The target is a glyoxalase-related protein domain-containing protein from Deinococcus, and the sequence used here may be a single domain of it. The binder is a nanobody, numbered sequentially along its chain and not by an antibody scheme. All structures and binding effects described here are computed, and however plausible, none has been measured.

Target sequence: MNSDPQSVRDVKARARAIHDELKRQGHADVAYGNCLHQVAVQDGYRNWHTYSAKLRADAGLSKVKRTA

Starting design: QVQLVESGGGLVQAGGSLRLSCTASGRTSSILSMAWFRQAPGKERDRVSAILWFGSSTWYHDSVKGRFTISRDNAKNTVYLQMNSLKPEDTAVYYCAALAATPYDGVGSYQYWGQGTQVTVSS

A model of the two together, with the target as the first chain:
């Protein structure tokens, strides 16, 4: 099962939509990872690794806040 | 919002060359791909070339392959179209367009357009 928080899944879905559209527009060589990177940059982060870590940390903080 | 401004059009004799420029401003971090379109009088607007903004992918209409080269300079937010071996059939208004992701509309067809620059190729 996918254990990604919803926030991470939502951003991945944006990247998939971008990837599909760019391929439709004739950019056959575009990699999904490049699209993840671009979504991260659009949202103000250096790269996908940094952005996804932040999204996961926020989801964990939200869980801790609820149980406390 | 992205604003696009073209330059470099003009009158040239067949066999000649021109280089078009298109500079983007505003929310340029949303740009995914830039393209050049052209429209001759009485004809539909056609895509001439496109370039991926964050990679090396390019696309060319068959009618311009080998004669036109698209390139970009991200530091200047600028895309170029080098047009060589021009033919009278290349006469058109050339438009720069941007494919961008937006928070409200998702990914779609080209959302932002320049005002166009006239290219006229005489024999």
């Amino acid at each position: 099962m996918n254990s990604d928080p919803q926030s991470v899944r939502d951003v991945k879905a944006r990247a998939r939509a971008i990837h599909d559209e760019l391929k439709r527009q004739g950019h056959a060589d575009v990699a999904y990872g490049n699209c993840l990177h671009q979504v991260a940059v659009q949202d103000g982060y250096r790269n996908w690794h940094t952005y996804s870590a932040k999204l996961r940390a926020d989801a964990g903080l939200s869980k801790v806040k609820r149980t406390a | 919002q992205v604003q696009l401004v073209e330059s470099g059009g003009g009158l040239v004799q067949a066999g000649g060359s021109l280089r078009l420029s298109c500079t983007a401003s505003g929310r340029t971090s949303s740009i995914l791909s830039m393209a050049w379109f052209r429209q001759a009088p009485g004809k539909e607007r056609d895509r001439v070339s496109a370039i991926l903004w964050f990679g090396s992918s390019t696309w060319y209409h068959d009618s311009v392959k080998g004669r036109f080269t698209i390139s970009r300079d991200n530091a200047k937010n600028t895309v170029y179209l080098q047009m060589n071996s021009l033919k009278p059939e290349d006469t058109a208004v050339y438009y720069c367009a941007a494919l961008a992701a937006t928070p409200y509309d998702g990914v779609g067809s080209y959302q932002y357009w320049g005002q166009g620059t006239q290219v006229t190729v005489s024999s």

The starting design sits across two helical stretches of the target and the loop between them. Binder S33 in CDR1 and S57 in CDR2 both hydrogen bond to H27 in that loop. Beside them, binder L52 rests on target L22, H27 and V30, while binder F54 covers target L22, V30, N34 and Q38.

CDR3 lies along the helix that carries target I18 and E21, with binder L99 against E21, A101 against I18 and V107 against both. Binder L32 in CDR1 also meets I18. At the edges, the backbone of binder S30 hydrogen bonds to target Q42, and target Q25 is held by hydrogen bonds from framework R47 and by packing from binder Y110. Each round mutates the parent sequence, meaning the best design up to that point.

## Round 1: position 58

T58->S, applied to this binder, yields a predicted binder of the target roughly equivalent to the parent sequence. Binder T58 in CDR2 has no lasting contact with the target, and serine only grazes target H27. Neighboring binder W59 comes to rest on target G26, with no evident benefit. The threonine's methyl group seems to matter little at this peripheral spot, and the mutation is not carried forward.

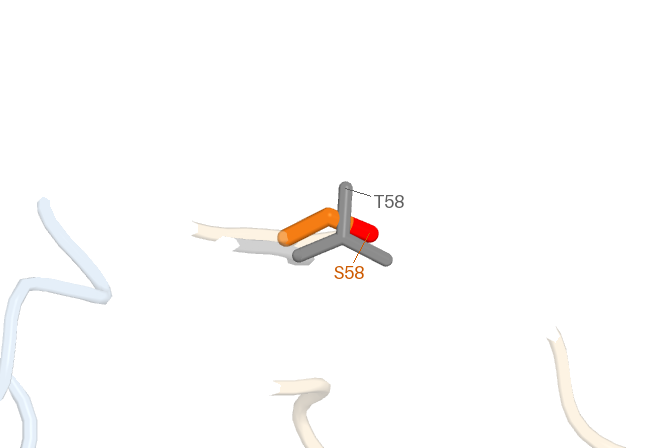
Close-up of T58->S, with the old side chain gray and the new one orange; target residues, blue in these close-ups, are too distant to appear here. Throughout, dashed lines are the polar contacts of just the one model drawn; the text follows the consensus of the predictions, so the two can differ.

## Round 2: position 33

Note on S33->W: predicted binding goes down. Binder S33 in CDR1 hydrogen bonds to target H27, and with tryptophan in its place the binder cannot be positioned reliably on the target. The likely explanation is that the mutation removes a well-placed hydroxyl and forces a large ring into a space suited to a small side chain. S33 stays.

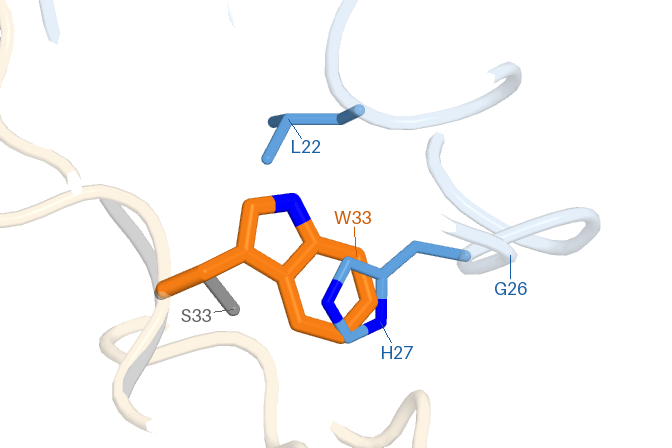
S33->W near target L22, G26 and H27, with the variant laid onto the parent's pose.

## Round 3: positions 104 and 105

Engineered into the parent sequence, the Y104->Q + D105->Q mutations are predicted to tighten binding to the target. Neither CDR3 position holds a steady contact with the target, before or after. The new contacts appear nearby, where the backbone of binder A101 hydrogen bonds to target Q42 and binder P103 settles against target R14.

Replacing an aromatic and an acidic residue with neutral, polar ones may let the loop lie more favorably. The effect looks indirect and cannot be assigned to either mutation alone. Both enter the parent sequence.

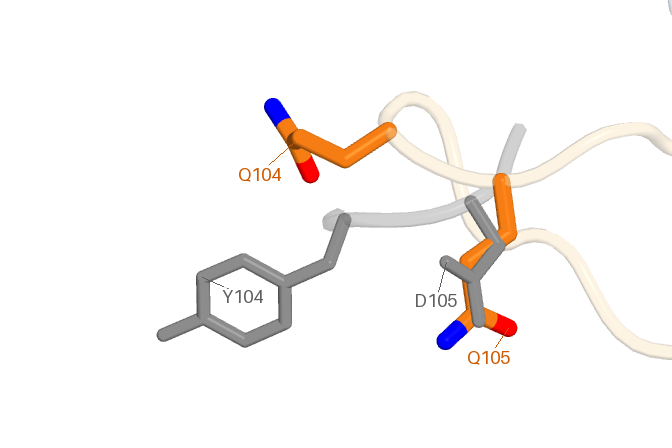
Y104->Q + D105->Q, with no target residue near enough to draw.

## Round 4: position 54

Predicted affinity of the binder for the target following F54->I, with the parent sequence as reference, decreases sharply. Binder F54 in CDR2 spreads over target L22, V30, N34 and Q38. Isoleucine keeps L22 and Q38, reaches C35 and forms a backbone hydrogen bond to N34, but no longer covers V30. Elsewhere, binder L32 picks up target Q38 and binder P103 leaves target R14.

The variant still touches much of the site, so being hydrophobic is apparently not enough. A flat ring probably fits this surface better than a shorter, branched side chain. The parent keeps F54.

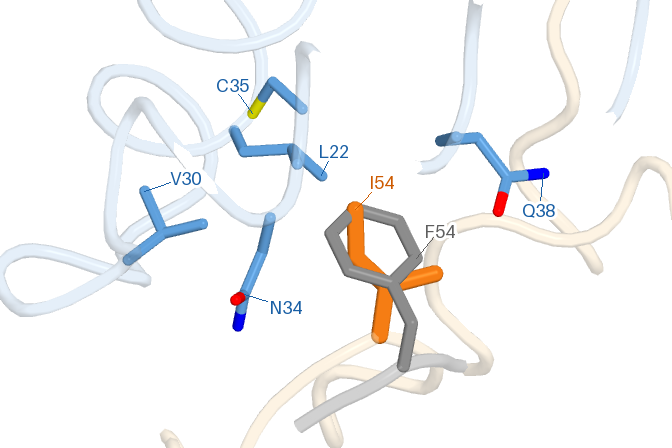
F54->I among target L22, V30, N34, C35 and Q38.

## Round 5: position 51

I51->Q, applied to this binder, yields what is predicted to be a tighter binder of the target. Isoleucine and glutamine at this CDR2 position both make only glancing contact with target H27. The visible difference is that binder W59 now lies against target G26. That contact also appears in round 1 without a gain, so the contacts do not explain this result well. Q51 is carried forward.

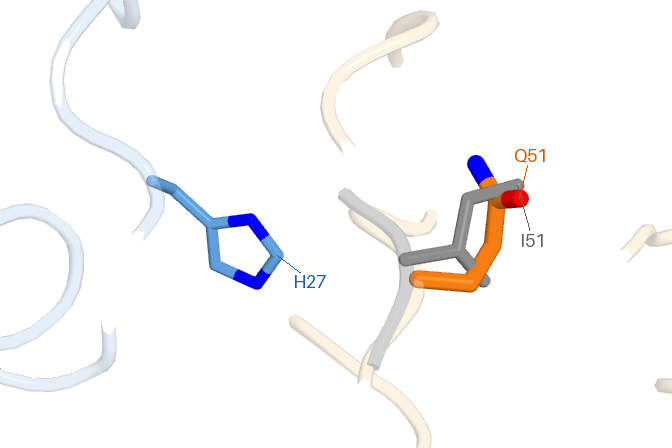
I51->Q beside target H27.

## Round 6: position 54

Note on F54->Y: computed binding goes down. In the current parent, binder F54 lies on target L22, N34 and Q38. Tyrosine keeps Q38 and makes a backbone hydrogen bond to N34, but loses L22. Across the interface, target Q25 loses its packing with binder R47 and its hydrogen bond with binder Y110.

The added hydroxyl may be hard to accommodate near the nonpolar L22, displacing the ring. Together with round 4, this suggests that the site prefers a side chain that is both aromatic and nonpolar. F54 is retained.

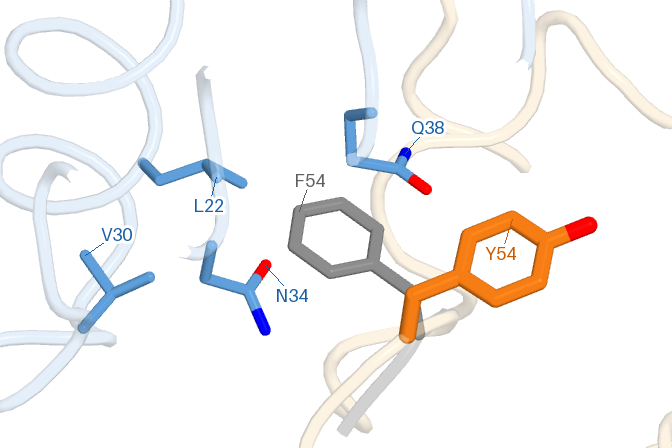
F54->Y with target L22, V30, N34 and Q38.

## Round 7: positions 99 and 103

Engineered into the parent sequence, the L99->Q + P103->A mutations are predicted to loosen binding to the target severely. In the parent's CDR3, L99 lightly touches target E21, L22 and Q25, and P103 rests on target R14. The variant has no dependable placement on the target.

Glutamine brings a polar group close to L22, and alanine gives up the proline's restraint on the loop. Either could be responsible, and neither is kept.

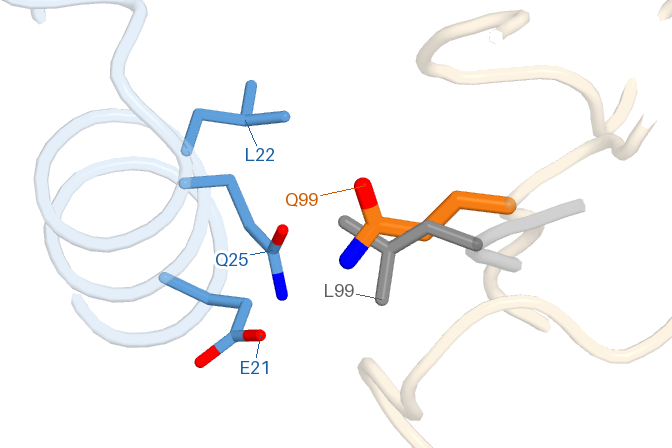
L99->Q near target E21, L22 and Q25.

## Round 8: position 107

Modelled affinity of the binder for the target following V107->S, relative to the parent sequence, decreases. Binder V107 in CDR3 sits on the helix face formed by target A17, I18 and E21, whereas serine makes no persistent contact. Valine's methyl groups suit the nonpolar A17 and I18 and the carbon stem of E21, and a small polar side chain probably leaves that patch uncovered. V107 remains.

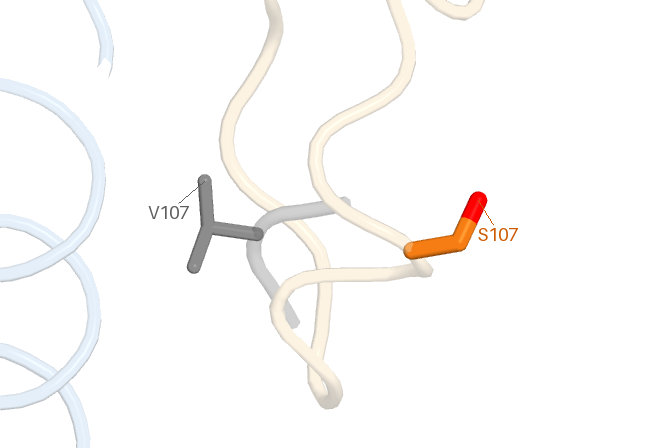
V107->S, with the old binder laid onto the new pose and no target residue close enough to show.

## Round 9: positions 52 and 108

L52->T + G108->Y, applied to this binder, yields a binder of the target predicted to be about equal to the parent sequence. In CDR2, threonine keeps the leucine's contacts with target L22 and H27 but falls short of V30. In CDR3, G108 only skims target E21, while tyrosine lies across A17, I18 and E21.

The rest of the interface adjusts. Binder F54 moves from target L22 and N34 to H37 and V41, the backbone of binder I31 hydrogen bonds to target Q38, and binder R47 stops packing against target Q25. Gains on the helix may offset losses around CDR2, though the pair cannot be separated. The parent is unchanged.

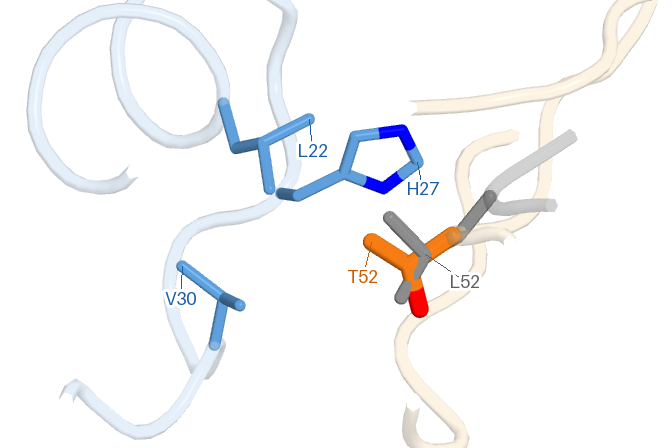
L52->T against target L22, H27 and V30.

## Round 10: positions 51 and 107

Note on Q51->I + V107->G: predicted binding goes down steeply. Binder Q51 only brushes target H27, while V107 covers target A17, I18 and E21. With both replaced, no trustworthy bound arrangement emerges.

The pair undoes round 5 and removes the side chain that round 8 suggests is useful. Both probably contribute, and glycine may also make CDR3 more flexible. The variant is set aside.

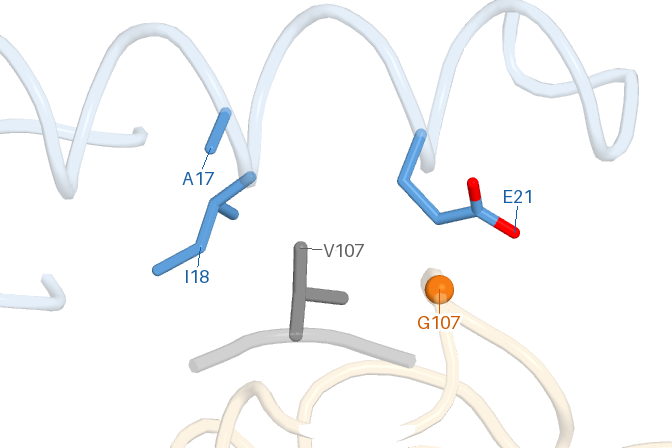
V107->G near target A17, I18 and E21, with the variant laid onto the parent's pose.

## Round 11: positions 54 and 99

Engineered into the parent sequence, the F54->K + L99->G mutations are expected to loosen binding to the target greatly. Binder F54 packs against target L22, N34 and Q38, and binder L99 lies at the edge of target E21, L22 and Q25. The variant's position on the target is uncertain.

Lysine puts a charge where even tyrosine is disfavored, and glycine strips away another nonpolar neighbor of L22. This fits a need for nonpolar cover there, without showing how much each mutation costs. Neither is adopted.

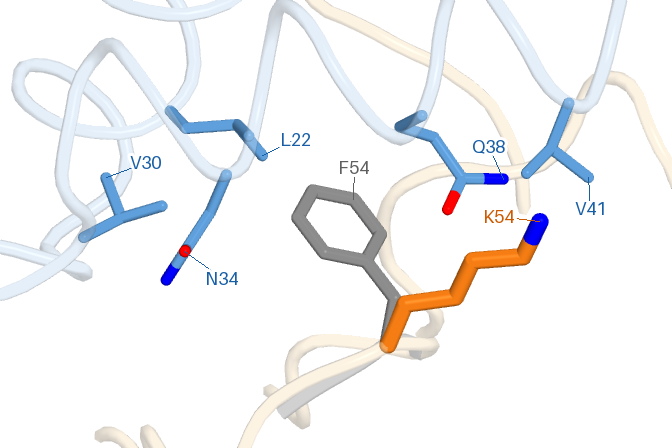
F54->K with target L22, V30, N34, Q38 and V41, the variant being laid onto the parent's pose.

## Round 12: position 57

Predicted affinity of the binder for the target following S57->G, with the parent sequence as reference, falls markedly. Binder S57 in CDR2 both hydrogen bonds to target H27 and packs against it, while glycine scarcely reaches it. The hydrogen bond from binder Y110 to target Q25 also disappears.

So large a loss from so small a change suggests that the serine anchors CDR2 to the histidine, although glycine's flexibility may add to the cost. S57 stays.

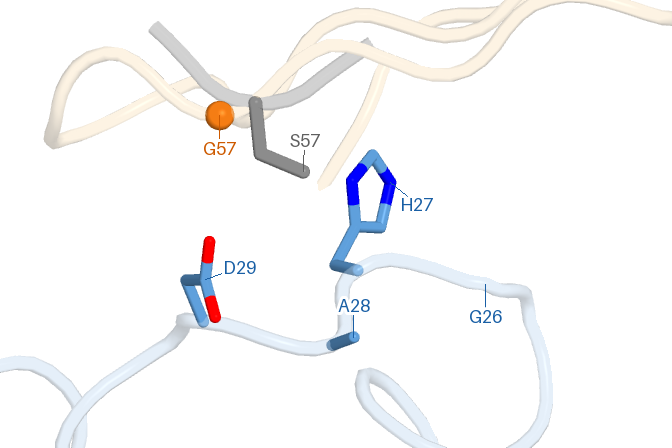
S57->G beside target G26, H27, A28 and D29.

## Round 13: positions 59 and 110

W59->Y + Y110->R, applied to this binder, yields a tighter binder of the target in the prediction. Tyrosine at CDR2 position 59 rests on target G26 as tryptophan does. In CDR3, Y110 hydrogen bonds to and packs against target Q25, but arginine has no stable contact. Binder R47 also loses its hydrogen bonds to Q25, and binder V107 lifts off target I18.

In exchange, binder F54 regains target V30, L99 packs against target L22, and A101 packs against target Q42. Releasing Q25 may let the binder settle more closely on the nonpolar center, but neither mutation is tested alone. Both join the parent sequence.

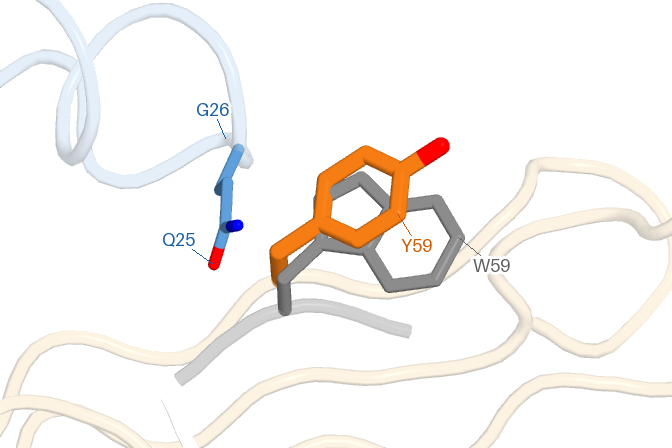
W59->Y next to target Q25 and G26.

## Round 14: positions 52 and 59

Note on L52->S + Y59->E: computed binding drops heavily. In the parent's CDR2, L52 packs against target L22 and H27, and Y59 covers target G26. The variant cannot be placed with confidence.

Serine offers less nonpolar surface than the threonine tolerated in round 9, and glutamate replaces a ring lying on the target's loop with a negative charge. Either or both could unseat CDR2. The parent keeps L52 and Y59.

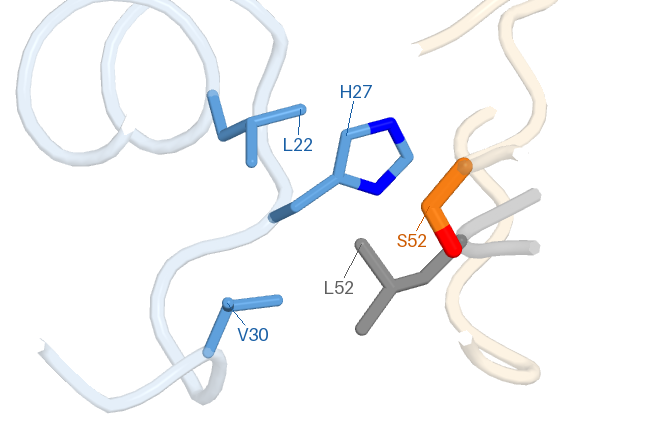
L52->S near target L22, H27 and V30.

## Round 15: positions 51 and 107

Engineered into the current parent sequence, the Q51->I + V107->G mutations are predicted to loosen binding to the target. The loss is milder than for the same pair in round 10, and the binder keeps a defined pose. Position 51 grazes target H27 with either residue. Binder V107 has no steady contact in this parent, and glycine just touches target A17.

A parent that leans less on V107 may suffer less from its removal. The contacts do not account for the remaining loss, which may partly reflect the reversal of round 5. The pair is not kept.

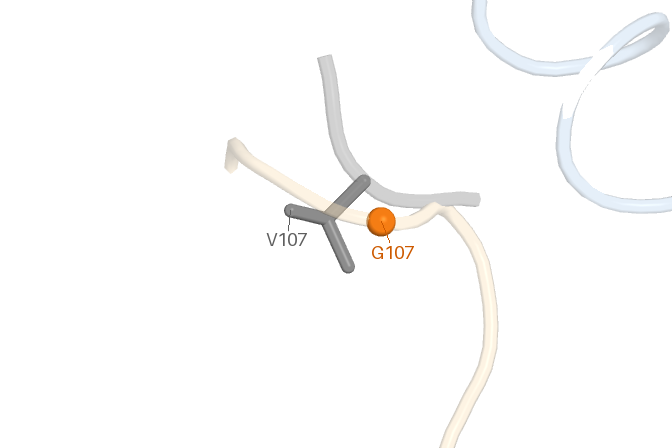
V107->G, with no target residue within drawing range.

## Round 16: positions 32 and 50

Modelled affinity of the binder for the target following L32->D + A50->L, against the parent sequence, decreases sharply. Binder L32 in CDR1 packs against target I18 and Q38. Aspartate still meets I18 and makes a backbone hydrogen bond to Q38. In CDR2, A50 lightly touches target Q25 and H27, whereas leucine presses on L22 and H27.

The binder adopts a different pose, so these contacts are not simple additions to the old interface. A charge beside I18 and extra bulk beside H27 are both plausible causes. Neither mutation is carried forward.

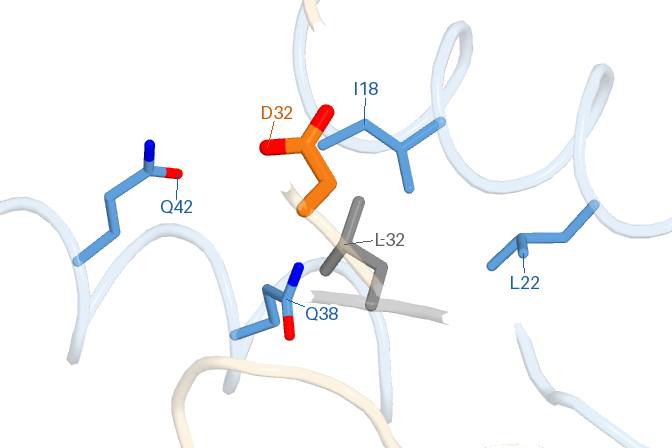
L32->D among target I18, L22, Q38 and Q42.

## The resulting design

The best design overall is the one from round 13, carrying I51->Q + W59->Y + Y104->Q + D105->Q + Y110->R. It is predicted to bind far better than the starting design, and its interface is modelled with confidence.

Final design: QVQLVESGGGLVQAGGSLRLSCTASGRTSSILSMAWFRQAPGKERDRVSAQLWFGSSTYYHDSVKGRFTISRDNAKNTVYLQMNSLKPEDTAVYYCAALAATPQQGVGSRQYWGQGTQVTVSS

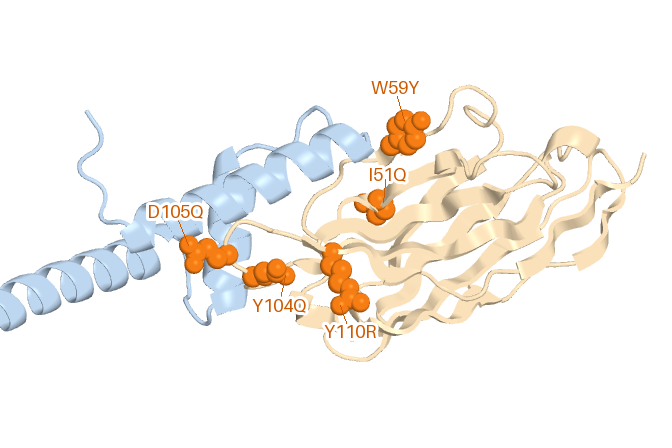
The whole final complex, with the target pale blue, the binder pale orange and the side chains that differ from the start as orange spheres.

## What the target wants

The predictions favor a nonpolar cover over target L22 and V30, alongside small hydrogen bonding side chains at target H27. The clearest preferences are phenylalanine at binder position 54, over isoleucine or tyrosine, and serine at 33 and 57, where tryptophan and glycine respectively are disfavored. Leucines at 52 and 99 complete the cover on L22, and L32 covers target I18, though these three are tested only in pairs. Valine at 107 is favored over serine when it lies on the A17, I18 and E21 face.

The edges allow more change, and every retained mutation lies outside the central contacts. The predictions favor glutamine at binder position 51, the glutamine pair at 104 and 105, and Y59 together with R110. In the final model, Y59 covers target G26, Q105 hydrogen bonds to target D10, Q111 hydrogen bonds to target Q25, and the backbone of binder S29 holds target Q42. Binder R47 sits near the like charge of target R24, a possible liability that remains untested.

The changes to avoid, on these predictions, are bulk or a lost hydroxyl at the serines facing H27, and charged or very small residues in place of the nonpolar cover. New contacts alone are a poor guide, since several variants gain them and are still predicted to bind less well.